Shaping a minibinder against a bacterial ATPase

Picture a tryptophan, its broad ring set among prolines, isoleucines and glutamates. It marked our site on the target, a bacterial ATPase.

Here was the target sequence: MRKDRLIQERIHDPYYEEKKYPDGVVCPGCGAVYEDGRWMWPTEAEKIISPEAEEYLCPACRRIRDKYPAGVVTLSGGYLKAHKEEILNLVNNVIEEEQERSPLKRLINMEEADEKLVLNFTDDHLARRVGEAVGRAHKGDLEVKYLDEAKFVDVSWHRD

And here was the starting minibinder, 92 residues long: SLEEIKEKLLELIKELKEYIKEVQKKYRDEFAQAQLARLEKELKAIEKRLKEEELSEEELEEKENKIDKIFKVIEMVIKRMEKLEKKRKKAQ

In silico complex, binder last:
């Protein structure tokens, strides 16, 4: 692994956190707390958060504000139209399960265009897990492409 | 008895869900709403486990500790809102 790849990775990830925050910093967008180098839900933190805690938007809330995803899932095909409710229930369950474990794993938005559903996520692993869950439950054709320079995943699922 | 502990926890959950609703009515702040909505979701998850499964004494203690932590987070939210309200009154 060459040193210049590490430099490129930092340049292409505008949400990379260079600073270490003190324990107890709180995200004003979602209420996550920073403790021991990680963002977590307050009920998982060792320390009770001070009412006077310093505020910083967490990386997920910054991506939501900017509508700048780390991963995108595109669902398409005639099967999608016929089973939309089932597929969306599955998708929402995966999102909720992952978000319960980490405040950084969130859906930014869902857009319907050209008979496709496009889901934008704050986290690339979440996007991949959503796509894989749909592929396991509903078969079809799943394609996962990482854009190495941007630390971004493009997930496509299609079934007629 | 494990059944008595379970019933006490379910009653506490009911009381905390009502408490969350009262706080949500009092404070329209975005931070407070987000925190309280998530805490209610955590309470509902615990409630579901208590109603649908037979839990060991150790598992019931874990749920009790989680409920206590939820209550403490609710109180932190309230204290933060009171502090913000005090700052707004001084700025007037």
């Amino acid at each position: 692994m060459r040193k210049d790849r590490l430099i490129q990775e930092r340049i292409h990830d505008p949400y990379y956190e260079e600073k270490k925050y003190p324990d107890g910093v709180v995200c004003p967008g979602c209420g996550a707390v920073y403790e021991d180098g990680r963002w977590m839900w307050p009920t998982e933190a060792e320390k009770i958060i001070s009412p006077e805690a310093e505020e910083y938007l967490c990386p997920a809330c910054r991506r939501i504000r900017d509508k700048y995803p780390a991963g995108v899932v595109t669902l398409s095909g005639g099967y999608l139209k016929a089973h939309k409710e089932e597929i969306l229930n599955l998708v929402n369950n995966v999102i909720e399960e992952e978000q319960e474990r980490s405040p950084l794993k969130r859906l930014i938005n869902m857009e319907e265009a050209d008979e496709k559903l496009v889901l934008n996520f704050t986290d690339d692993h979440l996007a991949r897990r959503v796509g894989e869950a749909v592929g396991r439950a509903h078969k079809g054709d799943l394609e996962v492409k990482y854009l190495d320079e941007a630390k971004f995943v493009d997930v496509s699922w299609h079934r007629d | 008895s494990l059944e008595e502990i379970k019933e006490k926890l379910l009653e506490l959950i009911k009381e905390l869900k009502e408490y969350i609703k009262e706080v949500q009515k009092k404070y329209r702040d975005e931070f407070a709403q987000a925190q309280l909505a998530r805490l209610e979701k955590e309470l509902k998850a615990i409630e579901k486990r208590l109603k649908e499964e037979e839990l060991s004494e150790e598992e019931l203690e874990e749920k009790e500790n989680k409920i206590d932590k939820i209550f403490k987070v609710i109180e932190m939210v309230i204290k933060r809102m009171e502090k913000l309200e005090k700052k707004r009154k001084k700025a007037q």

Every structure and outcome you will meet came from computation, and none was measured. The binder faced the site with its second helix, including positions 30 to 45, and its third, including positions 66 to 83. In each trial, a script made swaps in the best binder so far, which I'll call the template.

Trial 1. With Phe31 to Thr and Lys83 to Arg applied, contact with the target was predicted to strengthen greatly. Threonine still touched target Val26 and Pro28, gave up Gly31, and gained a hydrogen bond to Glu55, which a phenyl ring cannot offer. Arg83 kept the salt bridge to target Glu52 and leaned on Pro51. The hydrogen bond plausibly helped, though neither swap was tested alone. Both entered the template.

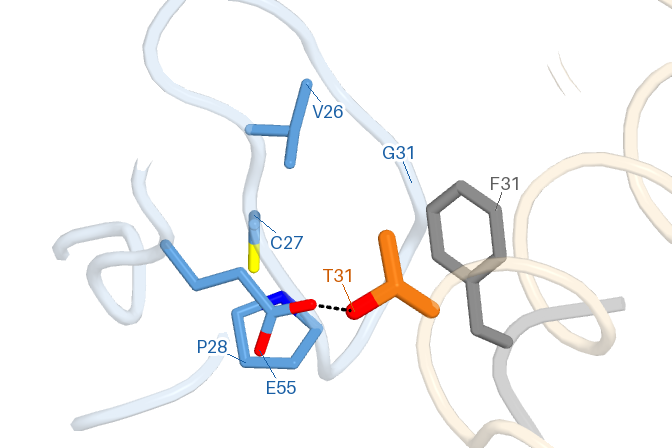
Phe31 to Thr near target Val26, Pro28 and Glu55, with the old side chain gray, the new one orange and target residues blue. Here and below, any dashes link polar atoms that lie close in one sampled model; the text follows the consensus of the predictions, so the two can differ.

Trial 2. The variant with Arg38 to Gln, Ala45 to Arg and Lys69 to Arg performed about on par with the template in the predictions. Gln38 stayed against target Trp41 but lost the salt bridge to Glu100, which binder Arg45 now touched. Arg69 left target Ile48 and hydrogen-bonded to the backbone of Thr43 as well as Ala45. Gains and losses may have cancelled, and the template stood.

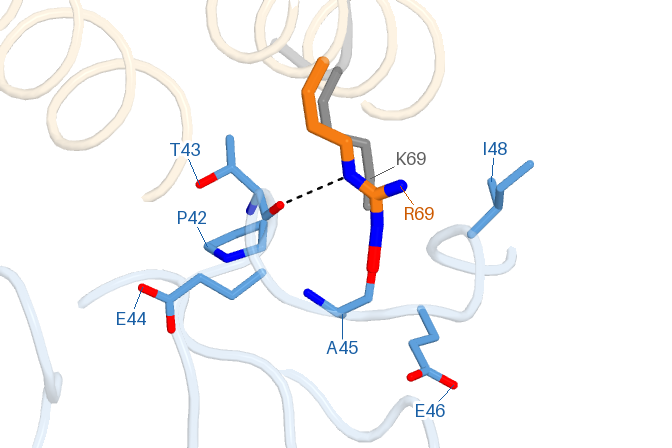
Lys69 to Arg beside target Thr43, Ala45 and Ile48.

Trial 3. The computed outcome of Gln35 to Leu, Lys69 to Arg and Arg83 back to Lys was an improvement. Leucine gave up a backbone hydrogen bond to target Gly31 but added Val26 and Ile49 to its neighbours, a greasy patch suited to a greasy side chain. Arg69, rich in hydrogen-bond donors, held the target backbone at Thr43, Ala45 and Glu46, where lysine had held only Ala45. Lys83 still paired with target Glu52. All three swaps were carried forward.

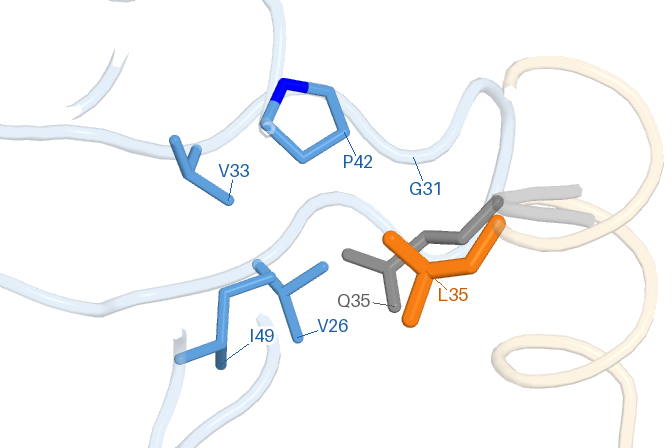
Gln35 to Leu among target Val26, Gly31, Pro42 and Ile49.

Trial 4. Basically, Arg69 to Trp with Met76 to Phe pushed predicted binding sharply downward. The binder could not be placed reliably. Arginine had bonded to the target backbone, and methionine had lain along target Ile49, Ser50 and Pro51, so stiff rings may have been poor substitutes for these flexible chains.

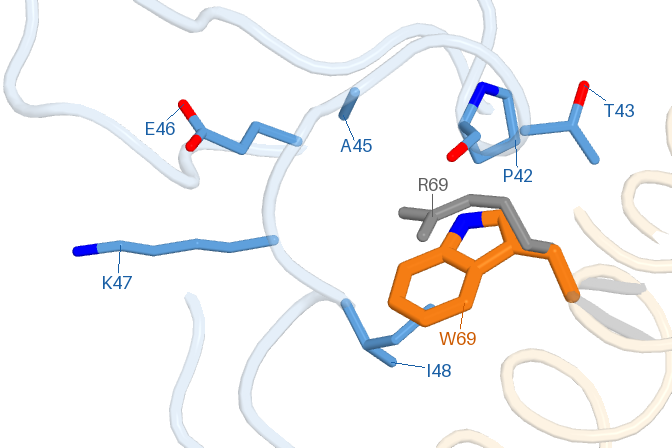
Arg69 to Trp, laid onto the template's pose, near target Thr43, Ala45 and Glu46.

Trial 5. With Glu30 to Gln and Arg38 to Tyr applied, binding was expected to persist roughly unchanged. Position 30 still rested on target Pro28. Tyrosine kept target Trp41 and traded the Glu100 salt bridge for contact with Pro42 and a hydrogen bond to Thr43, while binder Glu42 lost its hold on that threonine. It looked like an even exchange, and the template stayed.

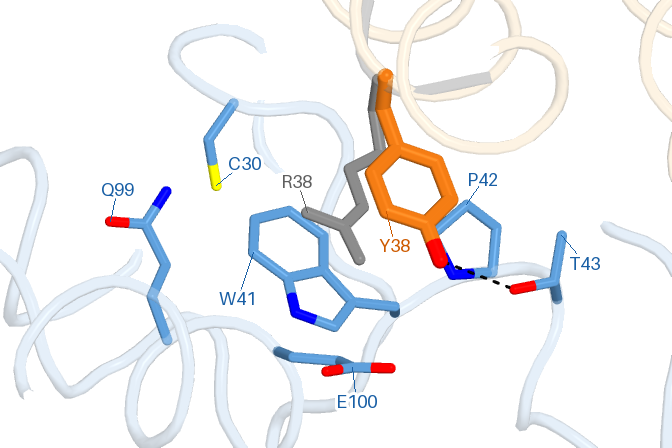
Arg38 to Tyr beside target Trp41, Pro42, Thr43 and Glu100.

Trial 6. The variant with Arg38 to Tyr, Lys72 to Trp and Arg80 to Lys performed far worse than the template when modelled. No dependable pose emerged. The tyrosine had just been tolerated, so suspicion fell on the other two swaps: Lys72 had touched target Ile48, and Arg80 had bridged to target Glu55 while bonding to the backbone of Pro51 and Ala53.

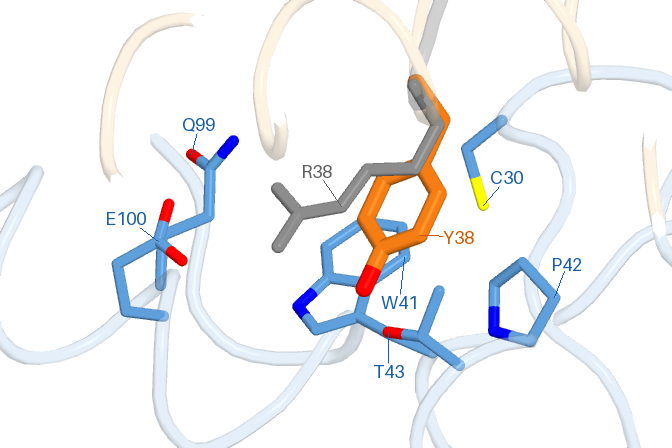
Arg38 to Tyr, laid onto the template's pose, near target Trp41 and Glu100.

Trial 7. The predicted outcome of Thr31 to Tyr, Leu35 to Ser and Lys83 to Arg was a loss. Tyrosine touched the same target residues as the original phenylalanine, without threonine's bond to Glu55. Little serine merely grazed target Cys30 and Gly31, and Arg83 met target Glu52 without a salt bridge. Any of these could have contributed.

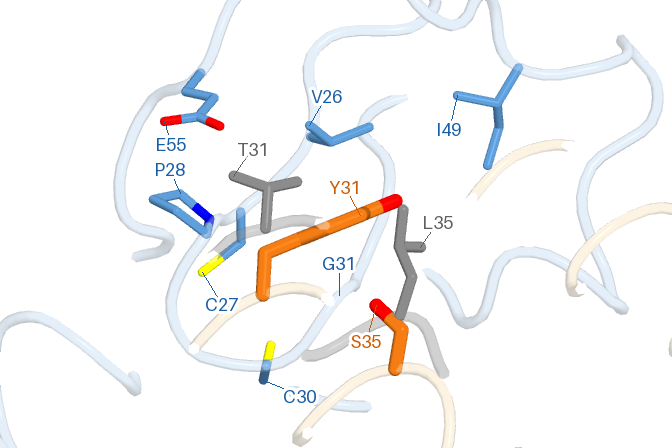
Thr31 to Tyr and Leu35 to Ser near target Val26, Gly31, Ile49 and Glu55.

Trial 8. Basically, Leu35 to Met with Lys79 to Glu pushed computed binding downward. Methionine kept target Val26, Gly31 and Pro42 but missed Ile49, suggesting that shape mattered as well as greasiness. Glu79 nearly let go of target Pro51 and brought negative charge toward an acidic loop, which may also have hurt.

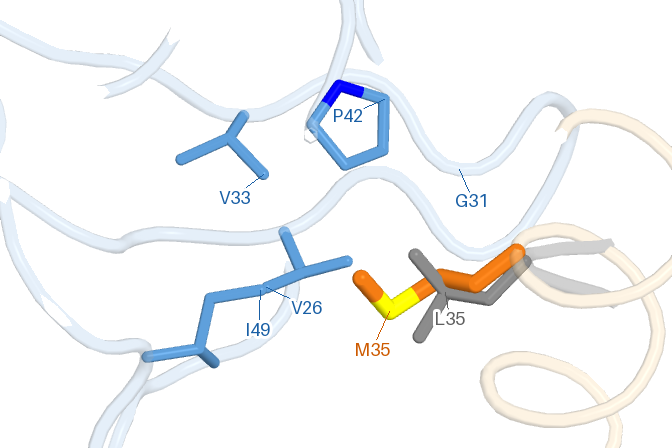
Leu35 to Met among target Val26, Pro42 and Ile49.

Trial 9. With Glu30 to Lys and Met76 to Tyr applied, binding was predicted to weaken greatly. Tyrosine kept methionine's partners and even added target Ile48, but binder Lys72 lost that isoleucine and binder Lys79 lost target Pro51. Lys30 only brushed target Pro28. Perhaps the ring crowded its neighbours, although the contacts hardly explained so large a drop.

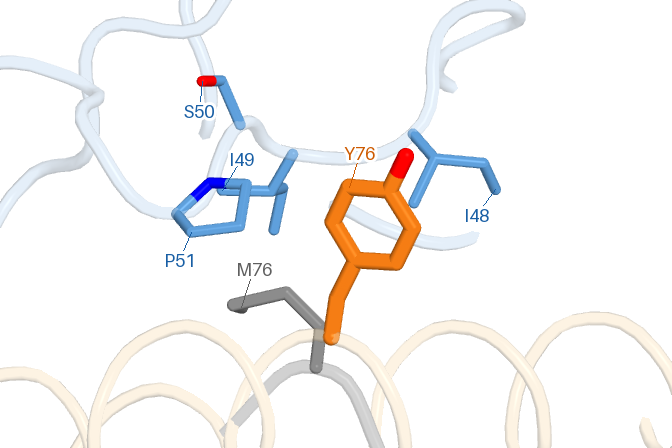
Met76 to Tyr along target Ile48, Ile49, Ser50 and Pro51.

Trial 10. The variant with Arg38 to Asn and Met76 to Asn performed far worse than the template in the predictions. Asn38 kept target Trp41 but not Glu100, and binder Lys41 lost its bridge to target Glu96. Asn76 replaced methionine's broad packing with a hydrogen bond to the backbone of target Ile49. Since earlier variants had tolerated losing the Glu100 bridge, the missing packing seemed the likelier cause.

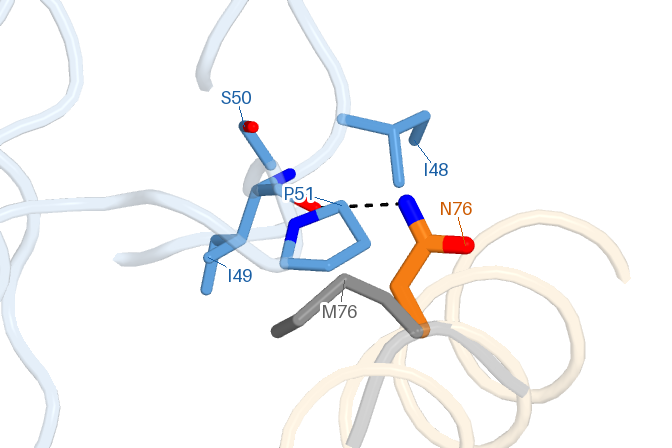
Met76 to Asn beside target Ile49, Ser50 and Pro51.

Trial 11. The modelled outcome of Leu35 to Ala, Arg38 to Ile and Lys83 to Arg was a large loss. Without a trustworthy pose, we could only reason from the old contacts. Alanine was probably too short to span target Val26, Pro42 and Ile49, and isoleucine could not pair with Glu100. Arg83 had been accommodated before.

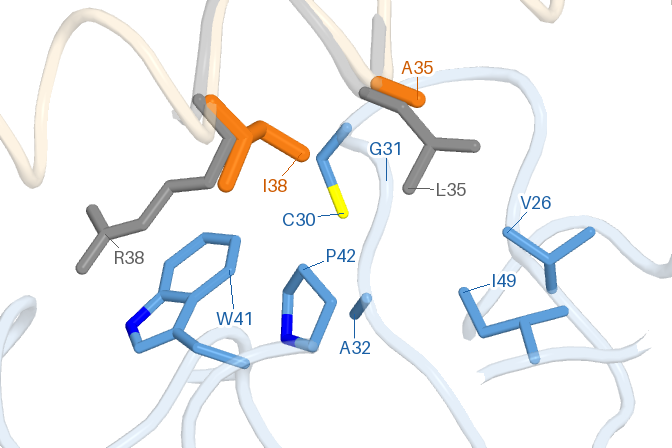
Leu35 to Ala and Arg38 to Ile, laid onto the template's pose, near target Val26, Trp41 and Ile49.

Trial 12. Together, Lys41 to Arg, Glu42 to Lys and Arg69 to Gln pushed predicted binding far downward. The binder's placement became uncertain. The old side chains had held, respectively, target Glu96, Thr43 and the backbone around Ala45. Reversing the charge at 42 or shortening the donor at 69 might each have disrupted that network.

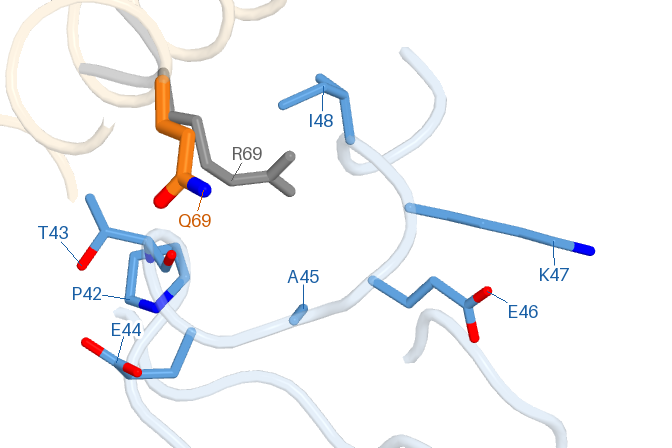
Arg69 to Gln, laid onto the template's pose, near target Thr43, Ala45 and Glu46.

Trial 13. With Leu35 to Ile, Arg69 to Leu and Lys79 to Met applied, binding was expected to weaken severely. The binder moved to a different surface. Ile35 now met target Tyr15 and Tyr68, Leu69 lay near target Tyr146 and Phe152, and Met79 had no steady partner. Leucine's side chain cannot donate hydrogen bonds, so the original site may have lost an anchor.

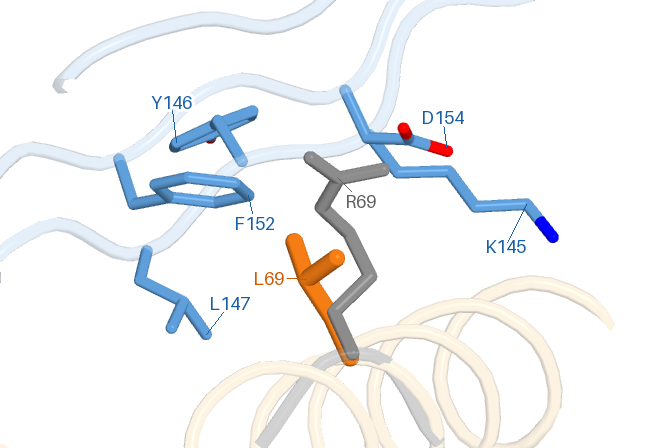
Arg69 to Leu, with the old binder laid onto the new pose, near target Tyr146, Leu147 and Phe152.

Trial 14. The variant with Thr31 to Gln, Lys41 to Ala and Arg80 to Met was computed to perform far worse than the template. It found no convincing pose. Thr31 and Arg80 had both held target Glu55, and Lys41 had paired with target Glu96. Stripping two positive charges from an interface facing an acidic surface was plausibly costly.

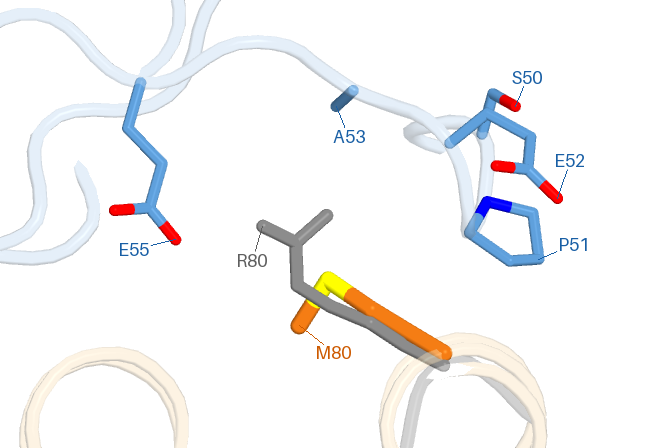
Arg80 to Met, laid onto the template's pose, near target Pro51, Ala53 and Glu55.

Trial 15. The predicted outcome of Glu42 to Arg and Lys66 to Leu was a heavy loss. You might have expected otherwise, because Arg42 formed salt bridges to target Glu44 and Glu100, and position 66 still touched target Thr43. But glutamate's hydrogen bond to Thr43 disappeared, and binder Lys83 slipped off target Pro51. That bond had also vanished in trial 5 without a net penalty, so the contacts left this result largely unexplained.

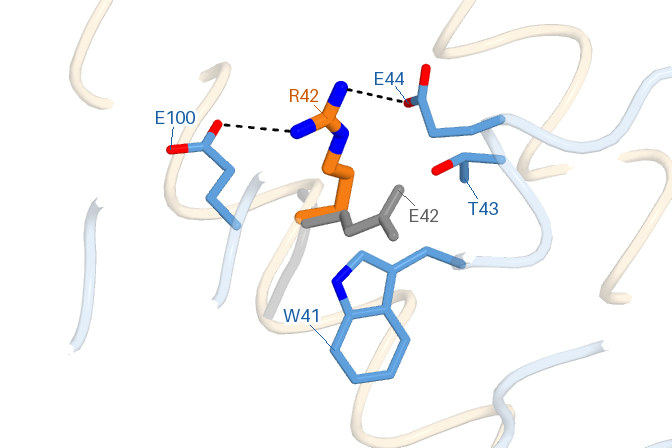
Glu42 to Arg near target Thr43, Glu44 and Glu100.

Trial 16. Basically, Glu30 to Asp with Met76 to Pro pushed modelled binding steeply downward. No reliable placement was found. Aspartate shortened the side chain that had touched target Pro28, while proline removed methionine's reach toward Ile49, Ser50 and Pro51 and probably distorted the binder's third helix.

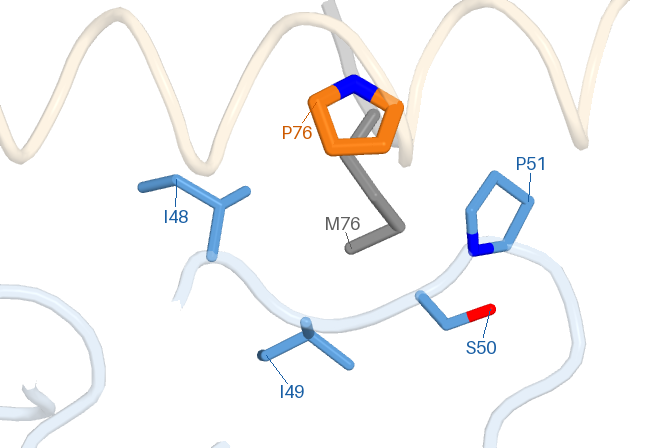
Met76 to Pro, laid onto the template's pose, beside target Ile49, Ser50 and Pro51.

So the best design was the template from trial 3, carrying Phe31 to Thr, Gln35 to Leu and Lys69 to Arg. It was predicted to bind far better than the start, with a confidently modelled interface.

Here was its sequence: SLEEIKEKLLELIKELKEYIKEVQKKYRDETAQALLARLEKELKAIEKRLKEEELSEEELEEKENKIDRIFKVIEMVIKRMEKLEKKRKKAQ

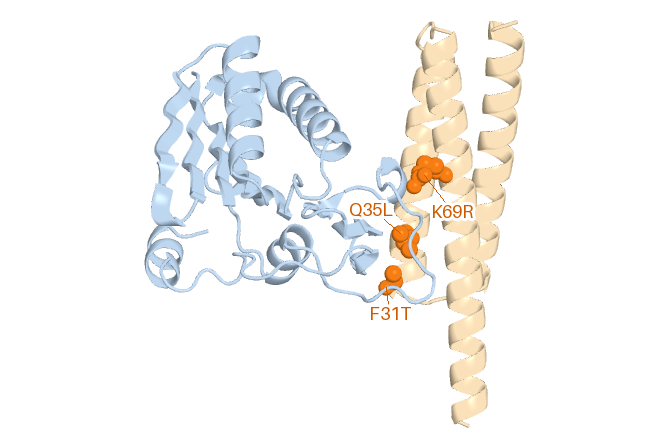
The final complex, with the target pale blue, the binder pale orange and the side chains that differ from the start as orange spheres.

What did this target want? Because swaps always came in groups, these lessons are inferences. On the binder's second helix, the predictions favored a small hydroxyl-bearing threonine at 31 for target Glu55, and leucine at 35 for the nonpolar patch of Val26, Pro42 and Ile49. Position 38, against our tryptophan, target Trp41, seemed to accept arginine, glutamine or tyrosine.

On the third helix, they favored arginine at 69 for the target backbone at Thr43, Ala45 and Glu46, and flexible, nonpolar methionine at 76 along Ile49 to Pro51. Around these, they favored keeping binder Lys41, Arg80 and Lys83 opposite target Glu96, Glu55 and Glu52, and binder Glu42 beside target Thr43.

They disfavored variants that shrank position 35, put tryptophan, glutamine or leucine at 69, replaced Arg80, or brought a ring, asparagine or proline to 76. And even on this acidic surface, new salt bridges were no guarantee of stronger predicted binding.